The target is a Peptidase M15A C-terminal domain-containing protein from Moraxellaceae, and the binder is a nanobody.

Target sequence: MLQQTKAGFPQLRWLFLLSLMPLLGSCINPPAKKPLVHTQVTRPTQPLKINKLPPELMIEQNTHWHRAPPSSYNQWLNEGSHKQQVNRYHNYLIRHDASRAAPMFELLKSARDWERCGREPYAVPSSELWDNLLPTLKVLQQLQDQKILDDIEVTSVYRDAELNQCANGSPGSKHVHNSALDFRIGSENPDIGELEKIARAKYQLCRYWQNNGQRLNMGLGLYASGQIHIDTQGFRTWGPDHTHNSSICPS
Starting nanobody sequence: QVQLVESGGGSVQAGGSLRLSCAASGSLSNYNAVGWFRQAPGKEREGVAALLKFYDYTYYADSVKGRFTVSLDNAKNTVYLQMNSLKPEDTALYYCAAADFVFSLGNLVEDMDYWGQGTQVTVSA

The predicted pose of the binder on its target:
Amino acid sequence: MLQQTKAGFPQLRWLFLLSLMPLLGSCINPPAKKPLVHTQVTRPTQPLKINKLPPELMIEQNTHWHRAPPSSYNQWLNEGSHKQQVNRYHNYLIRHDASRAAPMFELLKSARDWERCGREPYAVPSSELWDNLLPTLKVLQQLQDQKILDDIEVTSVYRDAELNQCANGSPGSKHVHNSALDFRIGSENPDIGELEKIARAKYQLCRYWQNNGQRLNMGLGLYASGQIHIDTQGFRTWGPDHTHNSSICPS
Amino acid sequence: QVQLVESGGGSVQAGGSLRLSCAASGSLSNYNAVGWFRQAPGKEREGVAALLKFYDYTYYADSVKGRFTVSLDNAKNTVYLQMNSLKPEDTALYYCAAADFVFSLGNLVEDMDYWGQGTQVTVSA
């Protein structure tokens, strides 16, 4: 009479979804509340100075990051107008509720081959590309909110076309349009315990993609160990050969 | 439900080779763990070799590393175990098994969902 089925995998634990999505409709654009209005005039209606905050302070308002900016980022940030560019981009992400996925020093990483290719290790994409990353960042935030991902390191986001070509990237790369994000789960050389953590995360990513990916137009690439690609430029999944045939996600 | 049917077992002298095959009635691409297990008389069933897609890892028991190779042919929907340099200690009933997910490498046997009926391998001195 008793068929002992394999109960318990995957158990209902992953079904404890935090369905606490922020209320999208609660962000009513308030009228510009500059009080205004019986204003006298100190005349200089001085422009708002809200972007004087260092980018790292603004990042910490919304999350607690385990990694500090490396010295290479701080050096790059102090060159030219990078600090101002980063602050404008960061404020843009904050305004669009897309600032919680990763710290700016990770979101600005260009590509591993930047030095060999004569490019910079970090880059702020031009402002006409900023919208392109918003859906992808919101997917990543949702994955973190649902506890599918909890500790990731973003490894590549925007690549200009010259860097992408030099780094042997695909000509159709979604990174060139600032619509894709690569990250790593776990360390670069994971031990057995990390392999189990990575495997659980990949399994949950596959199920998330199966359940939500069409609606989100989600691309999901699963590579060796914990190497992951997410974009929002087509419902598809693939593995190391860049085709569906090498995808580990169940059909 | 997938049905798994092993073949290729038999008797061989020490130092010889055998190749086991496991044909599946459904697509093995739907299962992210597939591999070979064995049970020698009087012993517990143990993992021999397994392909673990979510781990990006091929498991081998220490006693068979370098001598056995597991592989999957998706077109034939068949998993193989190539066994070289066979020893009398390899004598066992060999099972094919598959699972949707393996929670821990320490629980490999317990995490398998589907089992074949087994094929006997006997290695004489």

Every structure and every effect described here is computed by a structure prediction model, and no experiment has confirmed any of them. Residues are numbered sequentially along each chain as shown.

The first design carries the mutation Tyr55Phe, in the second hypervariable loop (CDR2) of the binder. In the parent sequence, Tyr55 packs against Leu195, Glu196 and Ala199 of the target. Swapping in Tyr55Phe is predicted to leave the nanobody a much weaker binder of the target. Phe55 still packs against the same three residues, so the listed contacts do not account for the loss. The only chemical difference is the missing hydroxyl, which suggests that this polar group matters here.

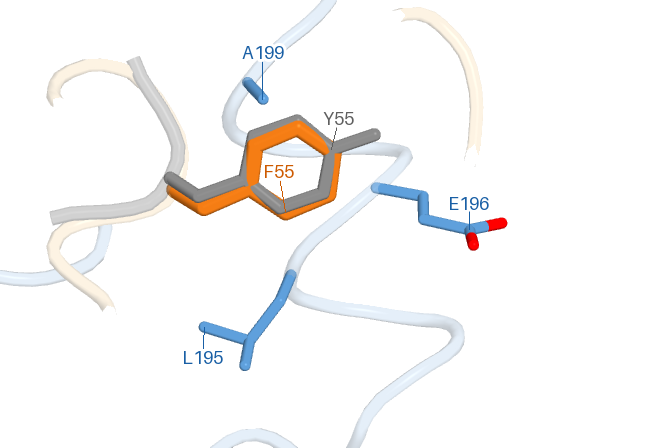
Close-up of Tyr55Phe, with the old side chain in gray, the new one in orange, and the target's Leu195, Glu196 and Ala199 in blue. These views use one predicted model apiece and draw its polar contacts as dashes; the description keeps to bonds found in a majority of the models.

The next design combines Phe54Ile in CDR2 with Phe101Lys in the third loop, CDR3. In the parent sequence, Phe54 packs against the target's Ala199, Lys202, Tyr203, Cys206 and Ile248, while Phe101 packs against Ala199, Arg200 and Tyr203. Binding to the target is examined for the Phe54Ile/Phe101Lys variant, and the predicted result is a large loss relative to the parent sequence. The model does not settle on a reliable placement, so there are no new contacts to read. The pair gives up two aromatic rings and adds a positive charge near Arg200 and Lys202, a plausible cause, though the two mutations cannot be separated.

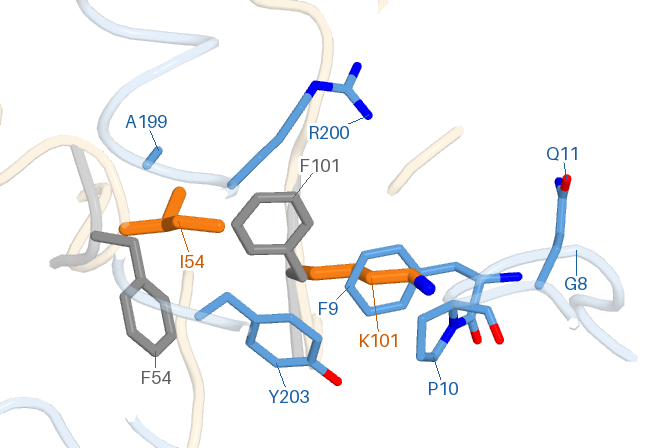
Close-up of Phe54Ile/Phe101Lys, the variant laid onto the earlier design's pose, with target residues including Ala199, Arg200 and Tyr203.

Phe101Leu changes the same CDR3 position alone. The parent residue, Phe101, lies against the target's Ala199, Arg200 and Tyr203. Against the parent sequence, Phe101Leu is predicted to leave the nanobody a poorer binder. The pose shifts, and Leu101 keeps only its packing on Tyr203. Leucine is greasy but smaller than phenylalanine and has no ring, so it probably covers less of this surface.

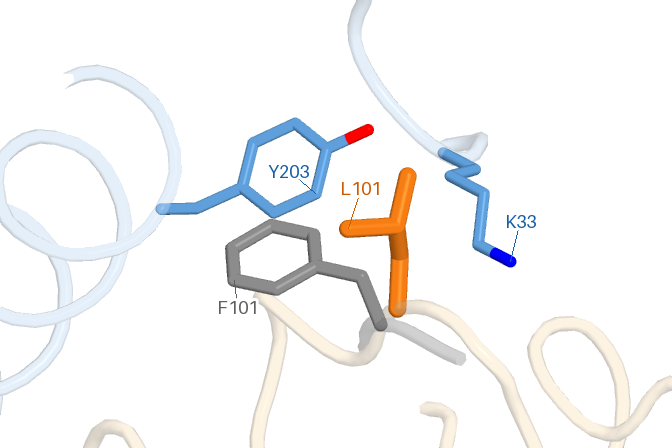
Close-up of Phe101Leu, the old binder laid onto the new pose, with the target's Lys33 and Tyr203.

Tyr55Glu returns to CDR2, where the parent's Tyr55 rests on the target's Leu195, Glu196 and Ala199. For the Tyr55Glu mutant, binding to the target is predicted to be greatly diminished. No dependable pose emerges, so the new contacts are unknown. A likely reason is charge: the mutation places a carboxylate where the tyrosine had packed beside Glu196, and like charges repel.

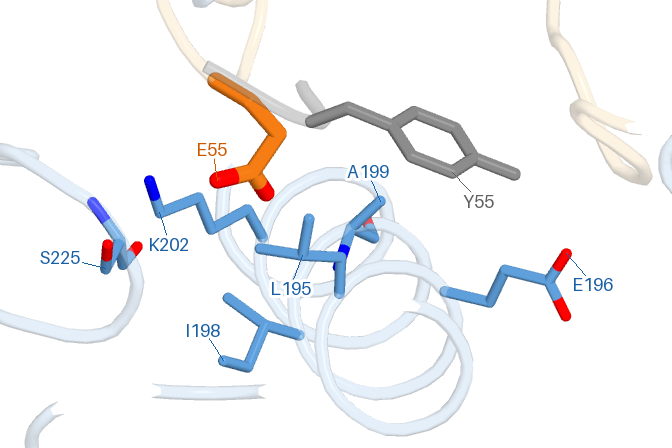
Close-up of Tyr55Glu, the variant laid onto the earlier design's pose, with target residues including Leu195, Glu196 and Ala199.

Asp56Glu lengthens an acidic side chain next door in CDR2. In the parent sequence, Asp56 makes only marginal contact with the target's Ala224 and Ser225. Relative to the parent sequence, Asp56Glu is predicted to make the nanobody a poorer binder of the target. Yet Glu56 appears to gain a good deal: a salt bridge with Lys202, packing on Ala224, and a hydrogen bond from its side chain to the backbone of Ser225. The pose shifts as well, and the contacts do not explain the loss. New bonds on a list do not guarantee a better interface.

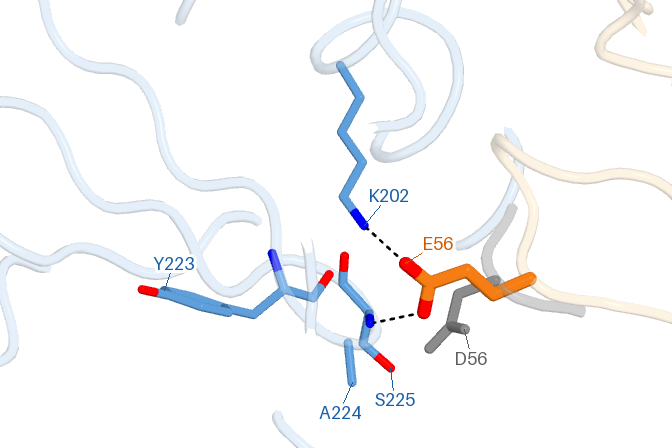
Close-up of Asp56Glu, with the target's Lys202, Tyr223, Ala224 and Ser225.

The following design joins Phe54Tyr in CDR2 to Phe103His in CDR3. The parent's Phe54 packs against the target's Ala199, Lys202, Tyr203, Cys206 and Ile248; its Phe103 packs on Phe9 and makes a hydrogen bond to Arg200 through its own backbone. Now, when it comes to Phe54Tyr/Phe103His, binding to the target is predicted to get worse. Tyr54 retains all five neighbors, whereas His103 has only slight contact with Glu196 and Arg200, and the pose shifts. The lost contacts at position 103 may contribute, but the pairing leaves the share of each mutation open.

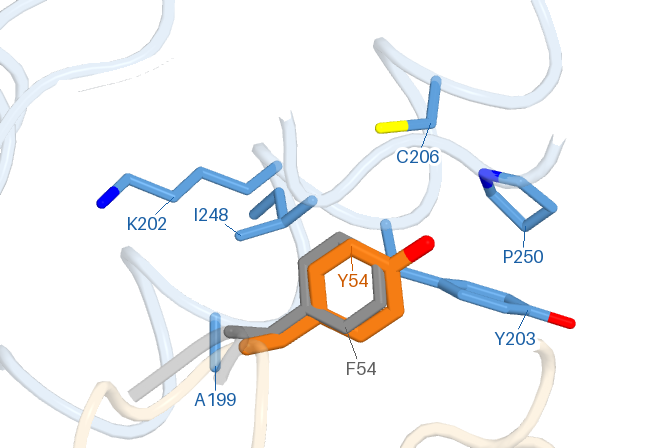
Close-up of the Phe54Tyr part of the double mutant, with target residues including Ala199, Lys202, Tyr203, Cys206 and Ile248.

Phe101Arg puts a long, positively charged side chain in CDR3 in place of the ring that packs on the target's Ala199, Arg200 and Tyr203. Swapping in Phe101Arg is expected to leave the nanobody a weaker binder of the target. In a shifted pose, Arg101 packs only on Tyr203, while the binder's Phe103 gains packing on that same tyrosine. Repulsion from the target's Arg200 is a reasonable explanation for the contacts lost at position 101.

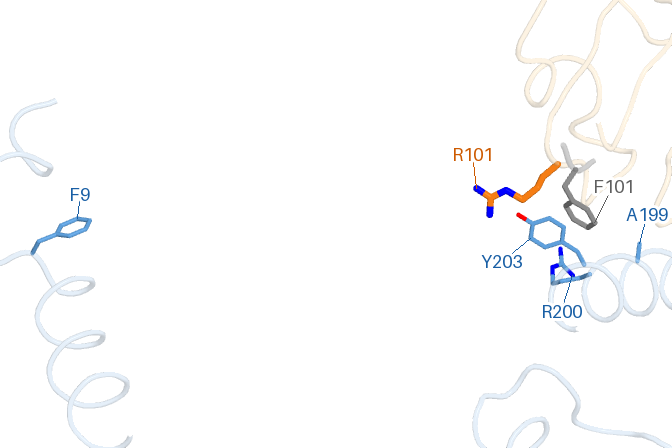
Close-up of Phe101Arg, with the target's Phe9, Ala199, Arg200 and Tyr203.

Phe103Leu tests the neighboring CDR3 contact by itself. In the parent sequence, Phe103 packs on the target's Phe9, and its backbone hydrogen-bonds to Arg200. Binding to the target is examined for the Phe103Leu variant, and the predicted result is near parity with the parent sequence, which is kept. Leu103 preserves the backbone hydrogen bond and packs on Arg200 instead of Phe9, in a shifted pose. One nonpolar contact seems to stand in for another, so an aromatic ring does not look essential here.

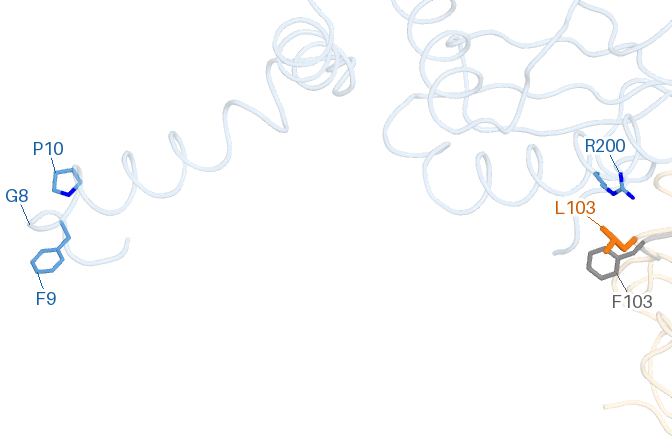
Close-up of Phe103Leu, with the target's Gly8, Phe9, Pro10 and Arg200.

The next design pairs Phe103Glu with Tyr114Val, at the far end of CDR3. Phe103 has the contacts just described, with the target's Phe9 and Arg200; Tyr114 has no steady contact with the target. Against the parent sequence, Phe103Glu/Tyr114Val is predicted to leave the nanobody a better binder. The pose shifts, Glu103 keeps the backbone hydrogen bond to Arg200, and its side chain adds a salt bridge to the same residue. Val114 still touches nothing on the target. The pairing of opposite charges probably helps, but Tyr114Val was not tested alone and may play a part. Both mutations carry forward into the new parent sequence.

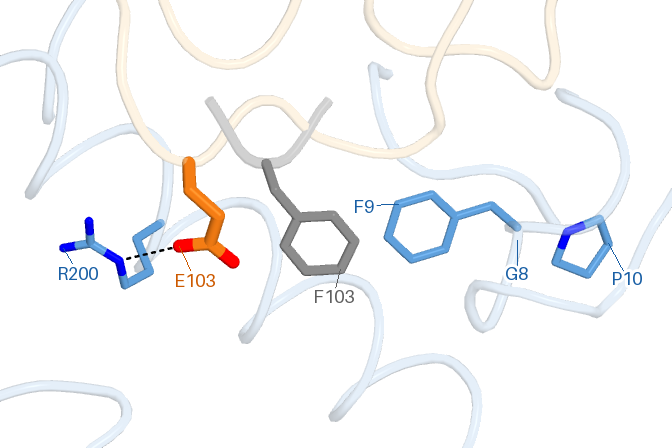
Close-up of the Phe103Glu part of the double mutant, with the target's Gly8, Phe9, Pro10 and Arg200.

Thr58Ile exchanges a small polar residue of CDR2 for a greasy one. In the parent sequence, Thr58 makes no steady contact with the target. For the Thr58Ile mutant, binding to the target is predicted to be about the same, and the parent sequence stays in place. Ile58 makes no steady contact either, which fits the small effect.

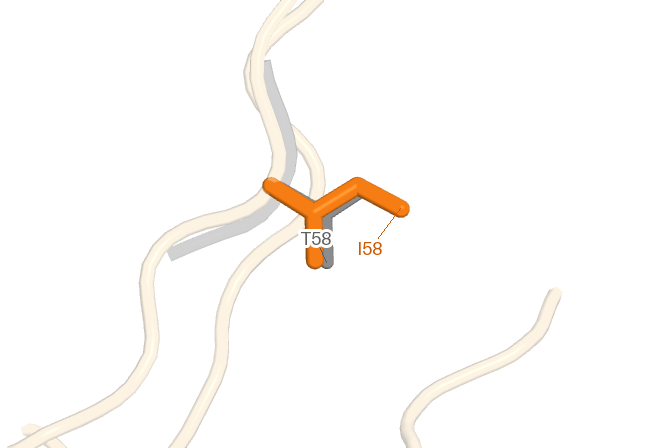
Close-up of Thr58Ile, where no target residue is close enough to be drawn.

Tyr55Glu appears again, this time with Ser104Gly in CDR3. The parent's Tyr55 packs on the target's Leu195, Glu196 and Ala199, and its Ser104 hydrogen-bonds to Glu196. Relative to the parent sequence, Tyr55Glu/Ser104Gly is predicted to make the nanobody a far poorer binder of the target. The model gives no trustworthy pose. Negative charge near Glu196 is again a likely problem, and glycine has no side chain with which to replace serine's hydrogen bond, but the design does not divide the loss between them.

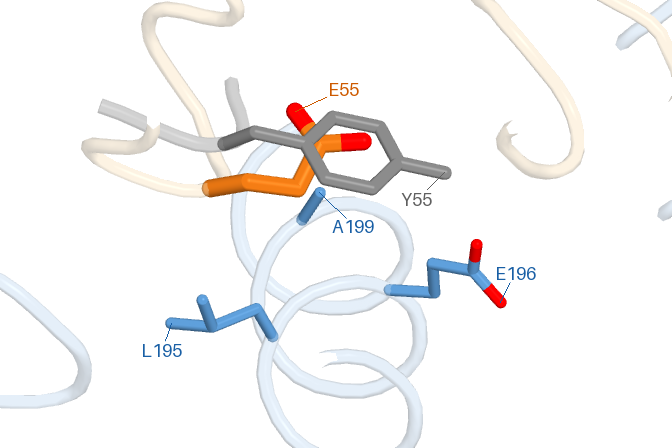
Close-up of the Tyr55Glu part of the double mutant, with the target's Leu195, Glu196 and Ala199.

Tyr55Asn offers the same CDR2 position a small, polar, uncharged side chain in place of the tyrosine that covers the target's Leu195, Glu196 and Ala199. Now, when it comes to Tyr55Asn, binding to the target is predicted to get much worse. Once more no reliable placement is found. Asparagine has polarity but no ring, and probably cannot replace the tyrosine's broad packing.

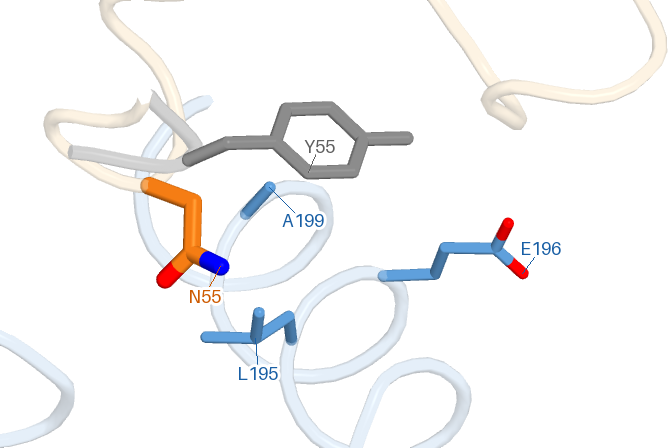
Close-up of Tyr55Asn, the variant laid onto the earlier design's pose, with the target's Leu195, Glu196 and Ala199.

Gly106Arg adds a long, positively charged side chain to CDR3, at a position with no steady contact with the target in the parent sequence. Swapping in Gly106Arg is predicted to leave the nanobody a stronger binder of the target. Arg106 only grazes the target's Glu196. In the shifted pose, the binder's Lys53 gains packing on Ile248, while Ser104 loses its hydrogen bond to Glu196. Attraction between Arg106 and the acidic Glu196 may help, though so slight a contact explains the gain only in part. Gly106Arg joins Phe103Glu and Tyr114Val in the parent sequence.

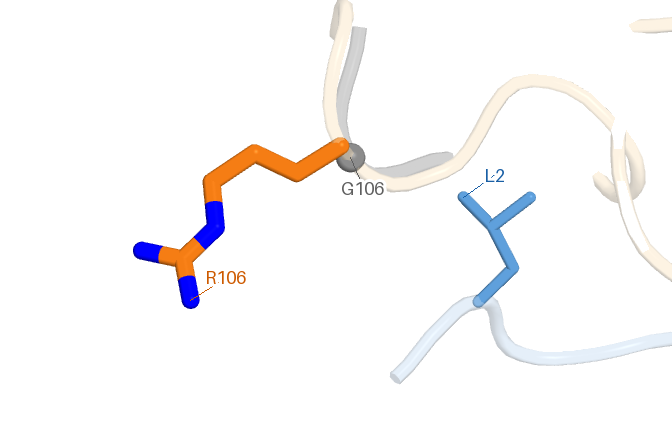
Close-up of Gly106Arg, the old binder laid onto the new pose, with the target's Leu2.

The next design changes two adjacent CDR3 residues, Asp100Phe and Phe101Lys. In the parent sequence, Asp100 hydrogen-bonds to and packs on the target's Tyr203, and Phe101 packs on Ala199, Arg200 and Tyr203. Binding to the target is examined for the Asp100Phe/Phe101Lys variant, and the predicted result is a large loss relative to the parent sequence. Phe100 has no steady contact, and Lys101 packs only on Tyr203. The pose shifts, the salt bridge between the binder's Glu103 and Arg200 disappears, and the side chain of Asp56 gains a hydrogen bond to the backbone of Ser225. Phenylalanine cannot replace the polar bond of Asp100, one probable part of a loss that the two mutations share.

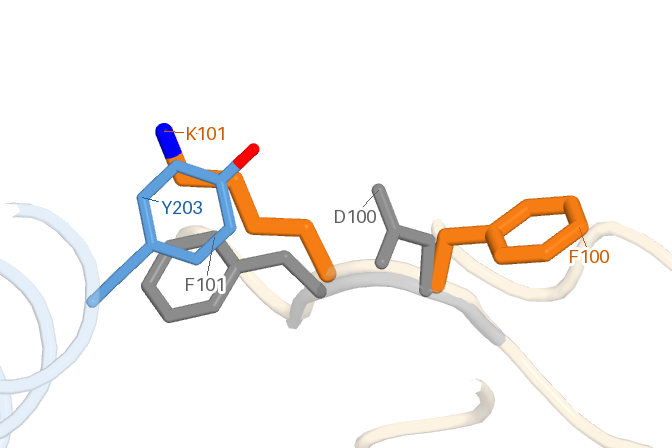
Close-up of Asp100Phe/Phe101Lys, the old binder laid onto the new pose, with the target's Tyr203.

Phe101Glu is combined with Met112Tyr, also in CDR3. The parent's Phe101 packs on the target's Ala199, Arg200 and Tyr203, whereas Met112 has no steady contact. Against the parent sequence, Phe101Glu/Met112Tyr is predicted to leave the nanobody a far poorer binder. No confident structure is available to show what replaces the old contacts. Losing a large nonpolar ring at position 101 is the likelier cause, but a contribution from Tyr112 cannot be excluded.

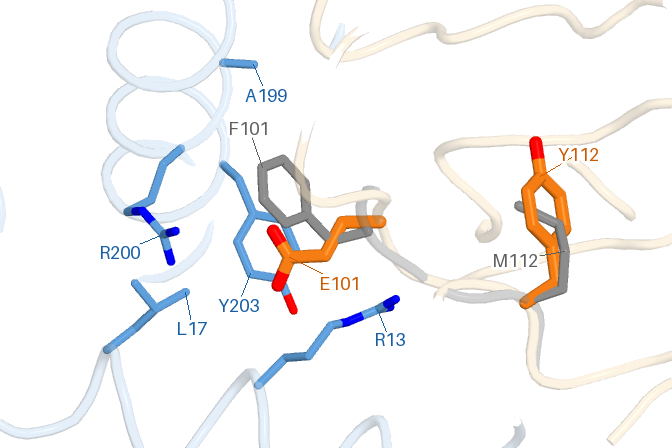
Close-up of Phe101Glu/Met112Tyr, the variant laid onto the earlier design's pose, with target residues including Ala199, Arg200 and Tyr203.

Arg106Glu reverses the charge at position 106 in CDR3, where the parent's arginine lightly touches the target's Glu196. For the Arg106Glu mutant, binding to the target is predicted to be diminished. Glu106 has no steady contact, and in the shifted pose the binder's Ser104 regains a hydrogen bond to Glu196. That bond evidently does not make up for the change. Repulsion between the new acid and the target's Glu196 is a plausible reason.

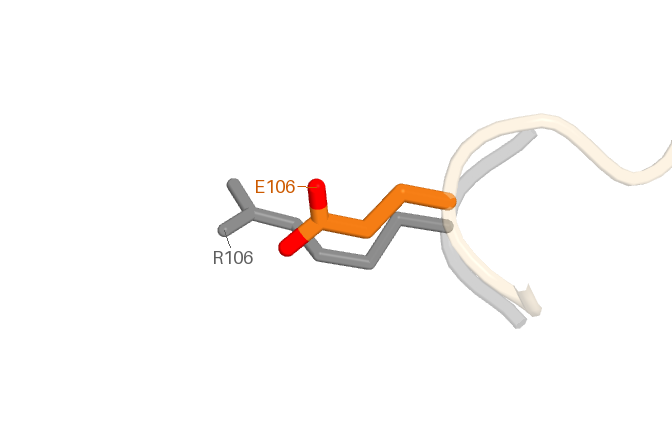
Close-up of Arg106Glu, the old binder laid onto the new pose, where no target residue is close enough to be drawn.

Phe54Trp in CDR2 is joined to Asp100Gln in CDR3. The parent's Phe54 packs on the target's Ala199, Lys202, Tyr203, Cys206 and Ile248, and its Asp100 both hydrogen-bonds to and packs on Tyr203. Relative to the parent sequence, Phe54Trp/Asp100Gln is predicted to make the nanobody a far poorer binder of the target. Trp54 keeps all five neighbors and adds Pro250, and the binder's Tyr57 gains packing on Leu195 as the pose shifts. Gln100 still packs on Tyr203 but loses the hydrogen bond. That lost bond may matter, yet the contacts do not show which mutation does the harm.

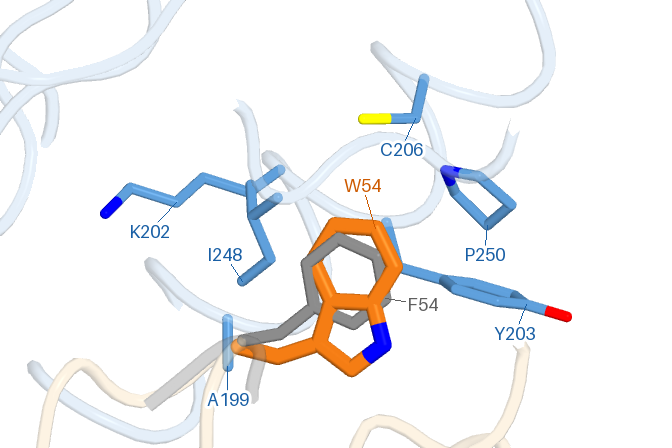
Close-up of the Phe54Trp part of the double mutant, with target residues including Ala199, Lys202, Tyr203, Cys206, Ile248 and Pro250.

The best design overall is therefore the starting nanobody with Phe103Glu, Tyr114Val and Gly106Arg, predicted to be a far better binder than the start.

Final nanobody sequence: QVQLVESGGGSVQAGGSLRLSCAASGSLSNYNAVGWFRQAPGKEREGVAALLKFYDYTYYADSVKGRFTVSLDNAKNTVYLQMNSLKPEDTALYYCAAADFVESLRNLVEDMDVWGQGTQVTVSA

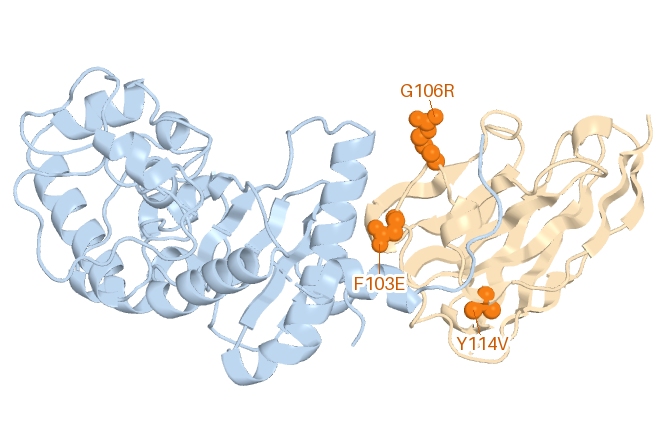
The whole final complex, with the target in pale blue, the binder in pale orange, and the side chains that differ from the start as orange spheres.

Taken together, the predictions favor a binder that sets aromatic side chains against the target's helical surface and matches charges around it. Position 55 wants tyrosine: phenylalanine, asparagine and glutamate all bring large predicted losses, so both ring and hydroxyl seem to count. Position 101 wants phenylalanine, since leucine and arginine each weaken predicted binding alone, and lysine and glutamate appear only in double mutants that fail. Phenylalanine at 54 and aspartate at 100 are best kept, although their replacements were tried only in combinations. Position 103 tolerates leucine and, alongside Tyr114Val, does better with glutamate, which can pair with Arg200. Position 106, near Glu196, favors arginine over glycine or glutamate. What to avoid is negative charge facing Glu196, the loss of the ring at 101, and the assumption that added contacts mean better binding: Asp56Glu gains several and is still predicted to be worse.